The target is a Ryr domain-containing protein from Phycisphaerales, named for a domain found in ryanodine receptors; the sequence used may cover only one domain. Its site is mostly helical, with an acidic stretch beside a hydrophobic patch and adjoining loops. The binder is a nanobody, numbered sequentially along its chain. All structures and effects described here are computed, and none is measured.

Target sequence: MSRPRDVLPPDRLADAAEAALQAAVEFADHNNGAWVYPAALMGTPDQPDCLAPYTKWEIEQACEFLVRLGYIEKRAA

Starting nanobody: QVQLQESGGGLVQAGGSLRLSCAVSGSSLKLVQVDWYRQAPGKQRELVASLVLPRFTRYADSVKGRFTITRDNAKNTVYLQMNSLKPEDTAVYYCHATFLSDDEDNTLVDYWGQGTQVTVSS

A model of the two together, with the target as the first chain:
């Protein structure tokens, strides 16, 4: 029996990725250009509004997708 | 099936402008990235501009402030506006599109156009 896989629909993945990039840009604007992995903002008091429609898992998928595109770096170990 | 049709190239004097178009057809997949590359004779193909998702752009240092990549979703077309052209911009310009597959793990699929010649005379 094959294991079910959680896969975001492509349109939702792309929308979540745009929101994740926007959140990173807003963070950098308010923090002297400092970069943040966008999923790290989920559930924090300073979570940007653009992330509100998404769960943490969805933003994690979006960040991994952005890493595959080469637009953000992998989360540090 | 997927076709990328570049147009808008030609001969222009230094200091002039051109707008390249890349019309995307033949795919139901989500277009997530479009790049413009260029290749001058005897040189390797180089990235000129990228548009990732609807609005995030990157540019090669040699073209920043002169070139602008934009997308018209209604026409499914991506543009490269090239201003203040220099003889060094002479090259074949290629459109490159990346799509998000809707099968198995959201894999990426990419396609190249055939290219359009831009020649900038001094």

In the starting model, binder K30 in CDR1 forms a salt bridge with target D11. CDR2 (binder positions 52 to 58) lies against target A14, A17, E18, L21, Q22 and Y71. In CDR3, binder L100, N106 and L108 together cover target P10, L13, F65, R68 and L69.

## Design 1: V52I

V52I is the first change examined, and predicted binding worsens greatly. Binder V52 rests against target Y71, but with isoleucine the complex cannot be modelled reliably. The contacts do not explain why one added carbon costs so much.

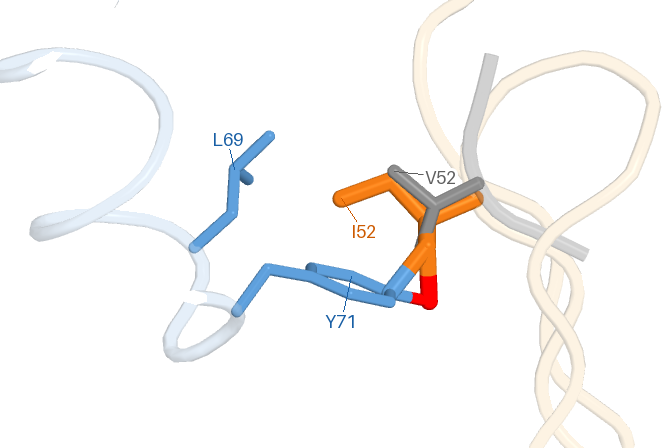
V52I near target L69 and Y71, with the old side chain gray, the new one orange and target residues blue. Throughout, dashed lines are the polar contacts of just the one model drawn; the text follows the consensus of the predictions, so the two can differ.

## Design 2: P54K

Predicted binding with P54K improves. Binder P54 only leans on target E18. Lysine keeps that contact, adds a backbone hydrogen bond to E18 and forms a salt bridge with target D15. A positive charge and a freed backbone amide plausibly suit this acidic stretch. P54K is carried forward.

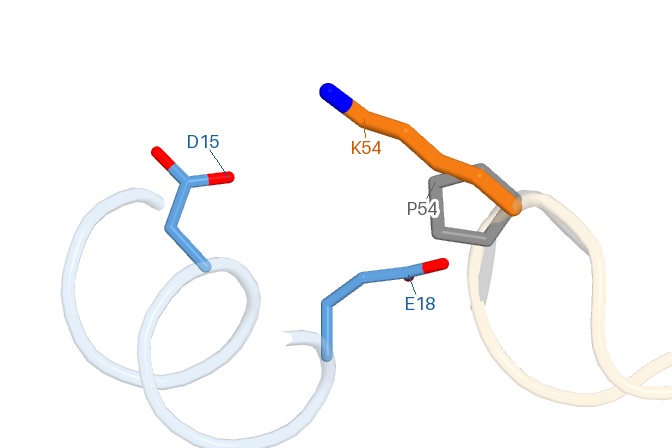
P54K with target D15 and E18.

## Design 3: N106Q

Relative to the best design so far, N106Q seems to leave modelled complex formation unaffected. This CDR3 residue keeps its backbone hydrogen bond to target R68 and trades contact with target L13 for contact with V7 and a hydrogen bond to the L8 backbone. The exchange appears even, and N106 stays.

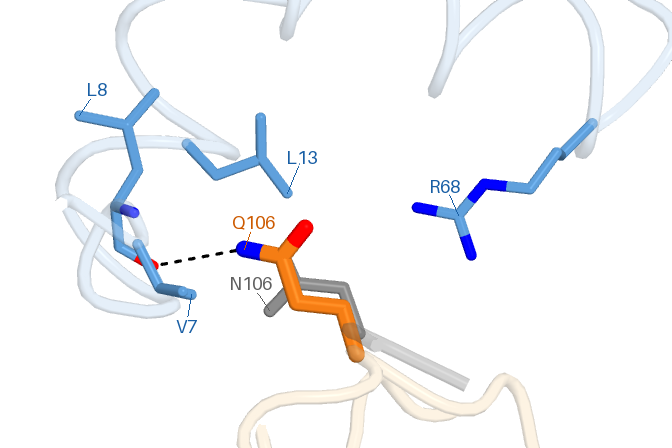
N106Q with target V7, L8, L13 and R68.

## Design 4: L53Y

L53Y, compared with the best design so far, is predicted to reduce affinity sharply. Binder L53 sits against target A14, A17 and E18, whereas the tyrosine variant finds no dependable placement. The shallow surface over these alanines may not accommodate a large, rigid ring. Leucine is kept.

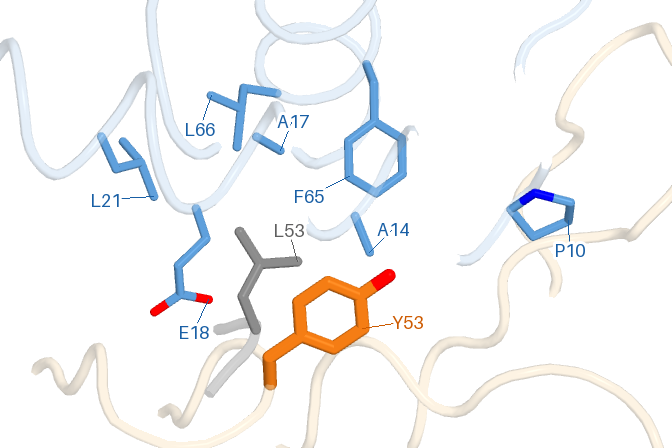
L53Y laid onto the earlier design's pose, with target residues including A14, A17 and E18.

## Design 5: Q33L/D105E

For the pair Q33L/D105E, predicted binding improves. In CDR1, binder Q33 only grazes target L69, while leucine settles against it, as does neighbouring V32. In CDR3, D105 brushes target R68, and glutamate has no lasting partner. Added hydrophobic contact is a plausible cause, but neither change is tested alone. Both are carried forward.

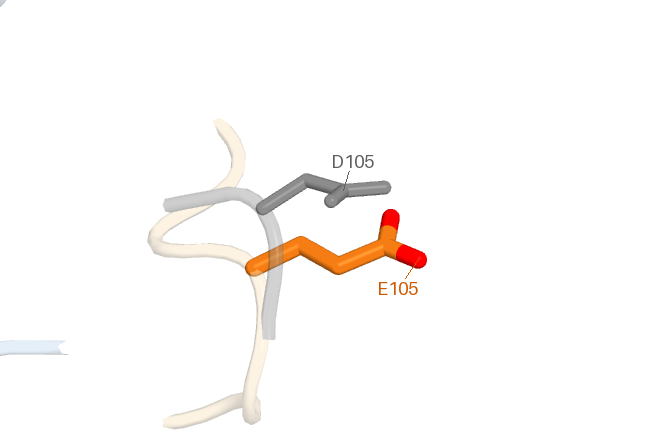
D105E, with no target residue close enough to be drawn.

## Design 6: V52F

Modelled binding with V52F improves. Valine reaches only target Y71, but phenylalanine also meets L21, F65, L66 and L69, apparently filling the hydrophobic patch. Binder K30 gains contact with target P10, while V32 and L33 leave target L69 and R58 loses its hydrogen bond to the target Y71 backbone. V52F is carried forward.

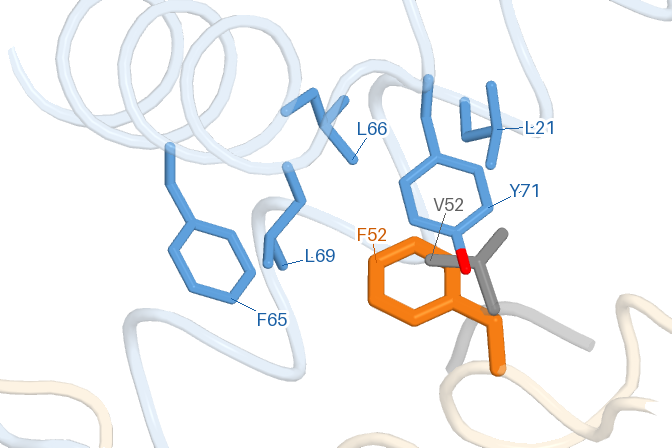
V52F with target L21, F65, L66, L69 and Y71.

## Design 7: F52L/L53F/K54N/D102W

Relative to the best design so far, F52L/L53F/K54N/D102W seems to strongly disfavor modelled complex formation. Binder L52 retains only target L21 and Y71, although F53 extends to target F65 and L66. Binder N54 gives up the lysine's contacts with target D15 and E18, and W102 touches target P10 as aspartate does. The losses at 52 and 54 may dominate, but no change is isolated. None is kept.

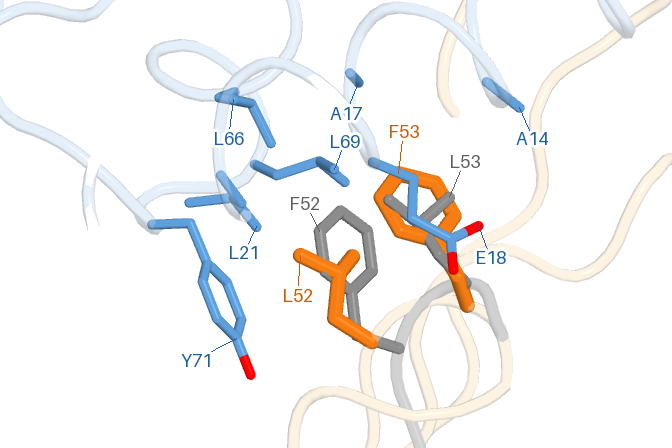
L53F and F52L with target residues including A14, E18, L21 and Y71.

## Design 8: L53F/R55N/F56L/N106M

L53F/R55N/F56L/N106M is predicted to reduce affinity greatly. The replaced binder residues span much of the interface: L53, R55 and F56 surround target E18, and N106 adjoins target V7, L8, L13 and R68. The variant's placement is too uncertain to assign new contacts or single out a cause. It is set aside.

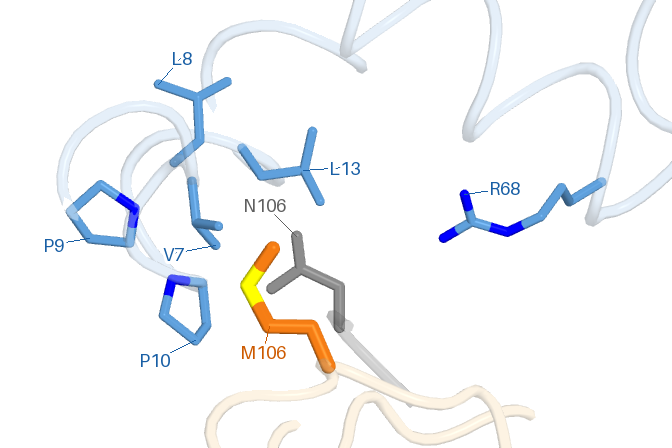
N106M with target residues including V7, L8, L13 and R68.

## Design 9: F52A/R58K/E105D/L108P

When F52A/R58K/E105D/L108P is made, predicted binding worsens markedly. Binder A52 touches only target Y71, and K54 loses its salt bridge with target D15. Binder K58 and D105 gain hydrogen bonds to target Y71 and R68, respectively, and position 108 shifts from target L69 to F65. The new bonds probably cannot offset the vacated hydrophobic patch, though the changes are not separated. None is kept.

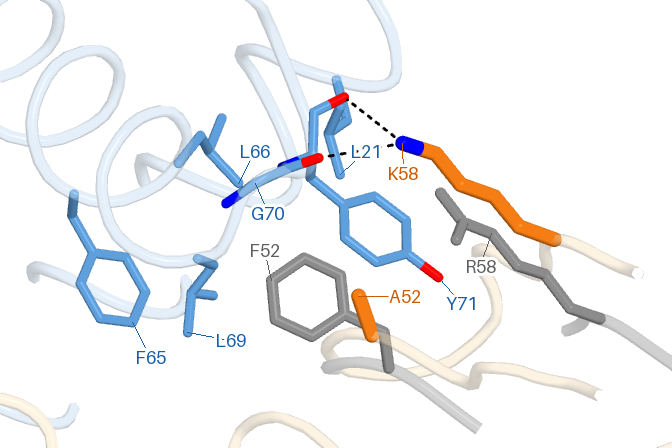
F52A and R58K with target residues including L21, F65, L66 and Y71.

## Design 10: F56I

Predicted binding with F56I worsens greatly. Binder F56 lies across target E18, L21 and Q22, while isoleucine only skims E18 and L21. Hydrophobicity alone seems insufficient here, and the ring's reach and flat face probably matter. F56 stays.

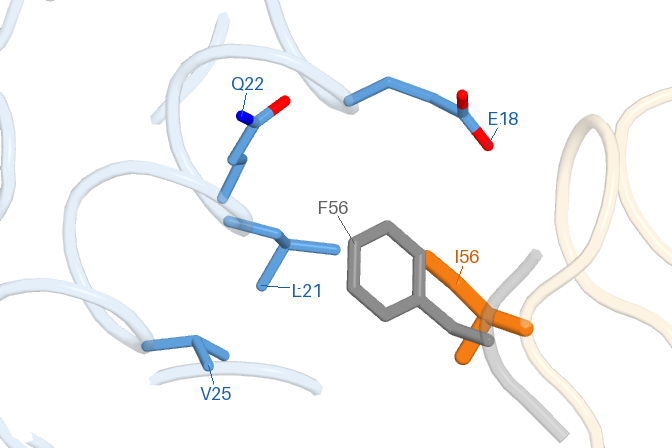
F56I with target E18, L21, Q22 and V25.

## Design 11: R55S

Relative to the best design so far, R55S seems to leave predicted complex formation unchanged. The salt bridge from binder R55 to target E18 becomes a serine hydrogen bond, suggesting that a neutral donor serves about as well as a charge. R55 remains at this step.

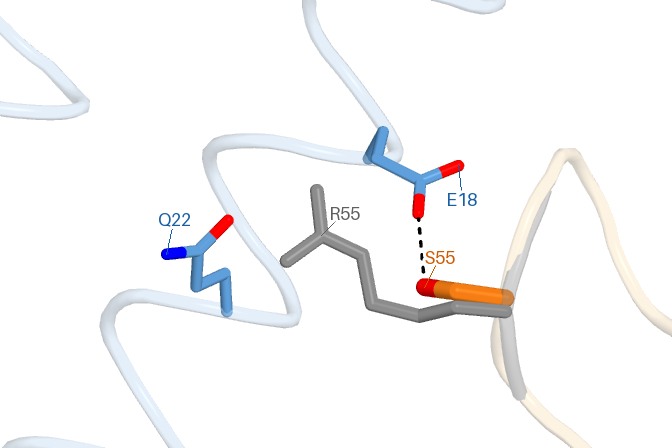
R55S with target E18 and Q22.

## Design 12: F52V/K54Y/R58W/D102I

F52V/K54Y/R58W/D102I is predicted to reduce affinity substantially. Binder V52 again reaches only target Y71. Binder Y54 touches target A14 and E18, with a hydrogen bond to D15 replacing the salt bridge. Position 58 still lacks a stable partner, and 102 still meets target P10. Losing the ring at 52 and the charge at 54 could each contribute. The changes are dropped.

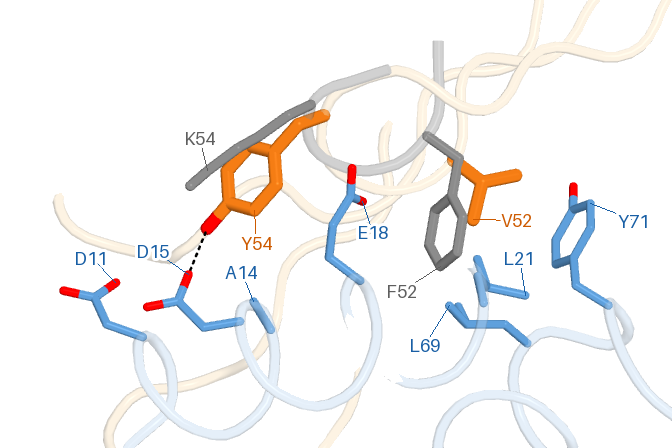
F52V and K54Y with target residues including D15, E18, L21 and Y71.

## Design 13: K54Y

With K54Y examined alone, predicted binding worsens greatly. Tyrosine only grazes target E18, and the bonds to target D15 and E18 disappear. Binder K30 and L53 also lose target P10 and A17, respectively, while V32 and L33 return to target L69. Lysine may therefore help position the surrounding loops as well as pair with an acid. K54 stays.

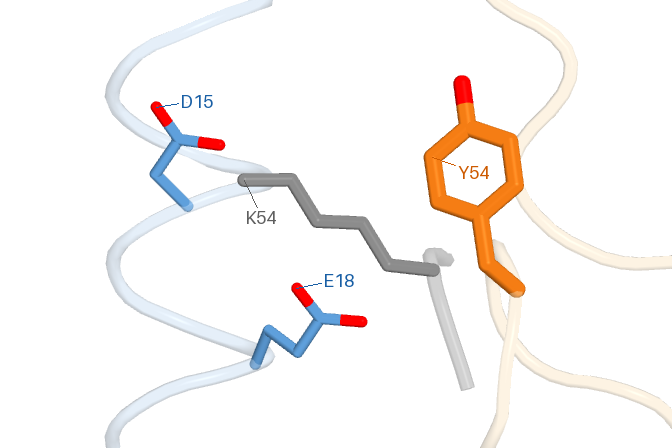
K54Y with target D15 and E18.

## Design 14: N106W

Modelled binding with N106W holds. Tryptophan gives up the asparagine's hydrogen bonds with target L8 and R68, and instead lies against target L13, Q61, E64, F65 and R68. Broader packing may offset the lost polar contacts. It brings no clear gain and is not adopted.

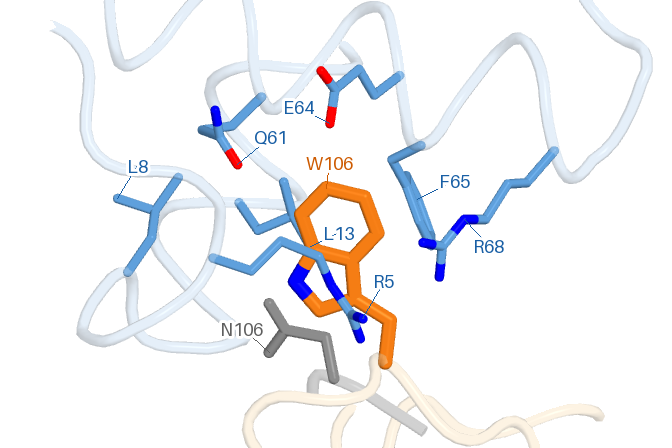
N106W with target residues including L13, Q61, E64, F65 and R68.

## Design 15: E104N

Relative to the best design so far, E104N seems to leave modelled complex formation much the same. Binder E104 in CDR3 only brushes target V7, and asparagine is similarly marginal beside target R3 and V7. Charge appears to matter little at this peripheral position. E104 stays.

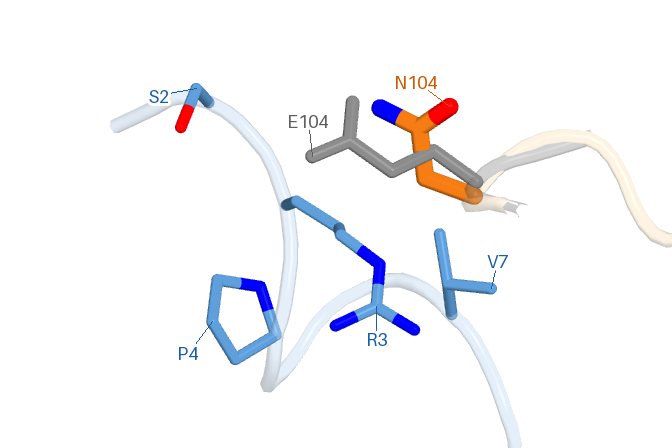
E104N with target S2, R3, P4 and V7.

## Design 16: K30H/L53I

K30H/L53I is predicted to reduce affinity sharply. Binder H30 leaves target A14 and makes a hydrogen bond to D11 in place of a salt bridge. Binder I53 keeps target A14 and E18 but misses A17, and R55 loses its salt bridge with E18. Weaker charge pairing or a poorer fit of the branched side chain could be responsible. Neither change is kept.

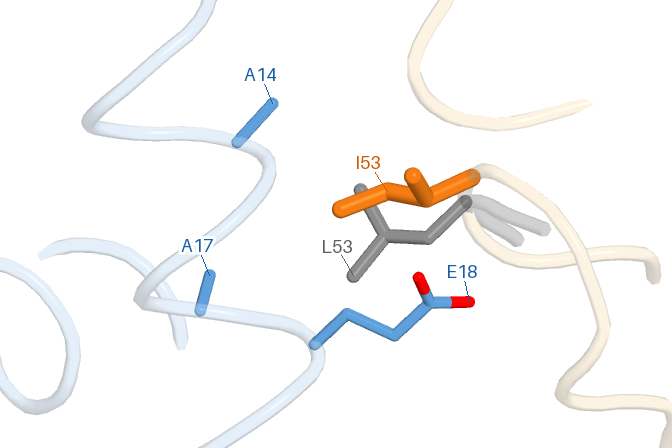
L53I with target A14, A17 and E18.

## Design 17: L53S/K54E

For L53S/K54E, predicted binding worsens greatly. Binder S53 hydrogen-bonds to target E18 but no longer covers A14 and A17. Binder E54 loses the salt bridge with target D15 and scarcely reaches E18. Lost hydrophobic cover and repulsion between acids are both plausible causes, and the pair is discarded.

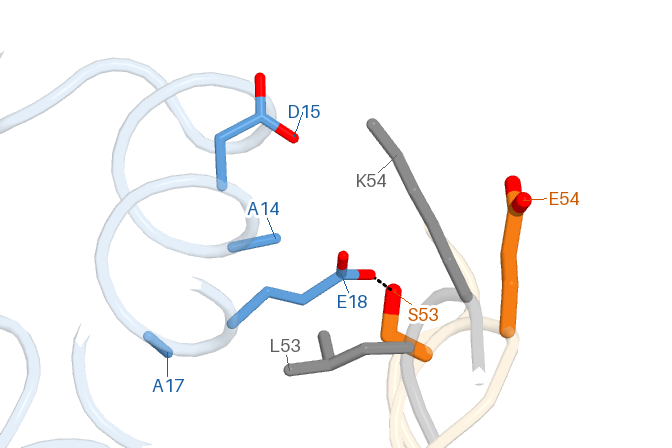
L53S and K54E with target A14, D15, A17 and E18.

## Design 18: R55S/S101A/N106Q/V109L

Predicted binding with R55S/S101A/N106Q/V109L improves. Binder S55 replaces the salt bridge to target E18 with side-chain and backbone hydrogen bonds. Binder Q106 keeps target V7 and R68 but lets go of L8 and L13. In CDR3, position 101 still only grazes target P10, and 109 makes no persistent contact. R55S and N106Q each make little difference alone in earlier designs, and the contacts do not explain the combined gain. All four changes are carried forward.

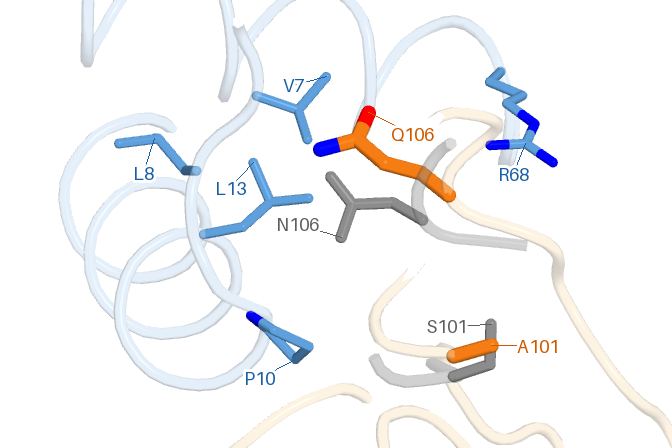
N106Q and S101A with target V7, L8, P10, L13 and R68.

## The best design and the target's preferences

Design 18 is the best overall, carrying Q33L/V52F/P54K/R55S/S101A/D105E/N106Q/V109L. It is predicted to bind far better than the starting nanobody, and its interface is modelled with confidence.

Final nanobody: QVQLQESGGGLVQAGGSLRLSCAVSGSSLKLVLVDWYRQAPGKQRELVASLFLKSFTRYADSVKGRFTITRDNAKNTVYLQMNSLKPEDTAVYYCHATFLADDEEQTLLDYWGQGTQVTVSS

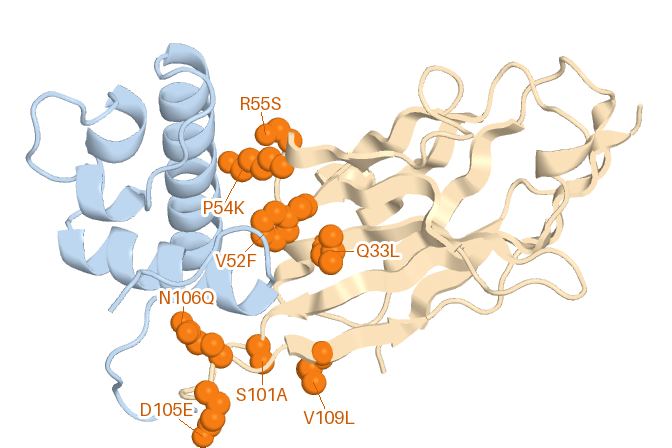
The final complex, with the target pale blue, the binder pale orange and side chains that differ from the start as orange spheres.

The predictions favor an interface centred on CDR2. Phenylalanine at binder position 52 occupies the patch around target L21, L66, L69 and Y71, and another at 56 covers target E18, L21 and Q22. Leucine at 53 fits over target A14 and A17. Every design replacing it fares much worse, although only tyrosine is tested alone.

Along the acidic stretch, the predictions favor lysine at binder position 54, paired with target D15. Binder K30 pairs similarly with target D11, though its contribution is not isolated. At binder position 55, either arginine or serine can engage target E18.

Binder V32, L100 and L108 supply further hydrophobic contact around target L13, F65 and L69, but are not varied individually. Binder position 106 accepts asparagine, glutamine or tryptophan, and 104 tolerates losing its charge.

The models argue against aliphatic replacements for the rings at binder positions 52 and 56, a bulky ring at 53, and removing or reversing the positive charge at 54.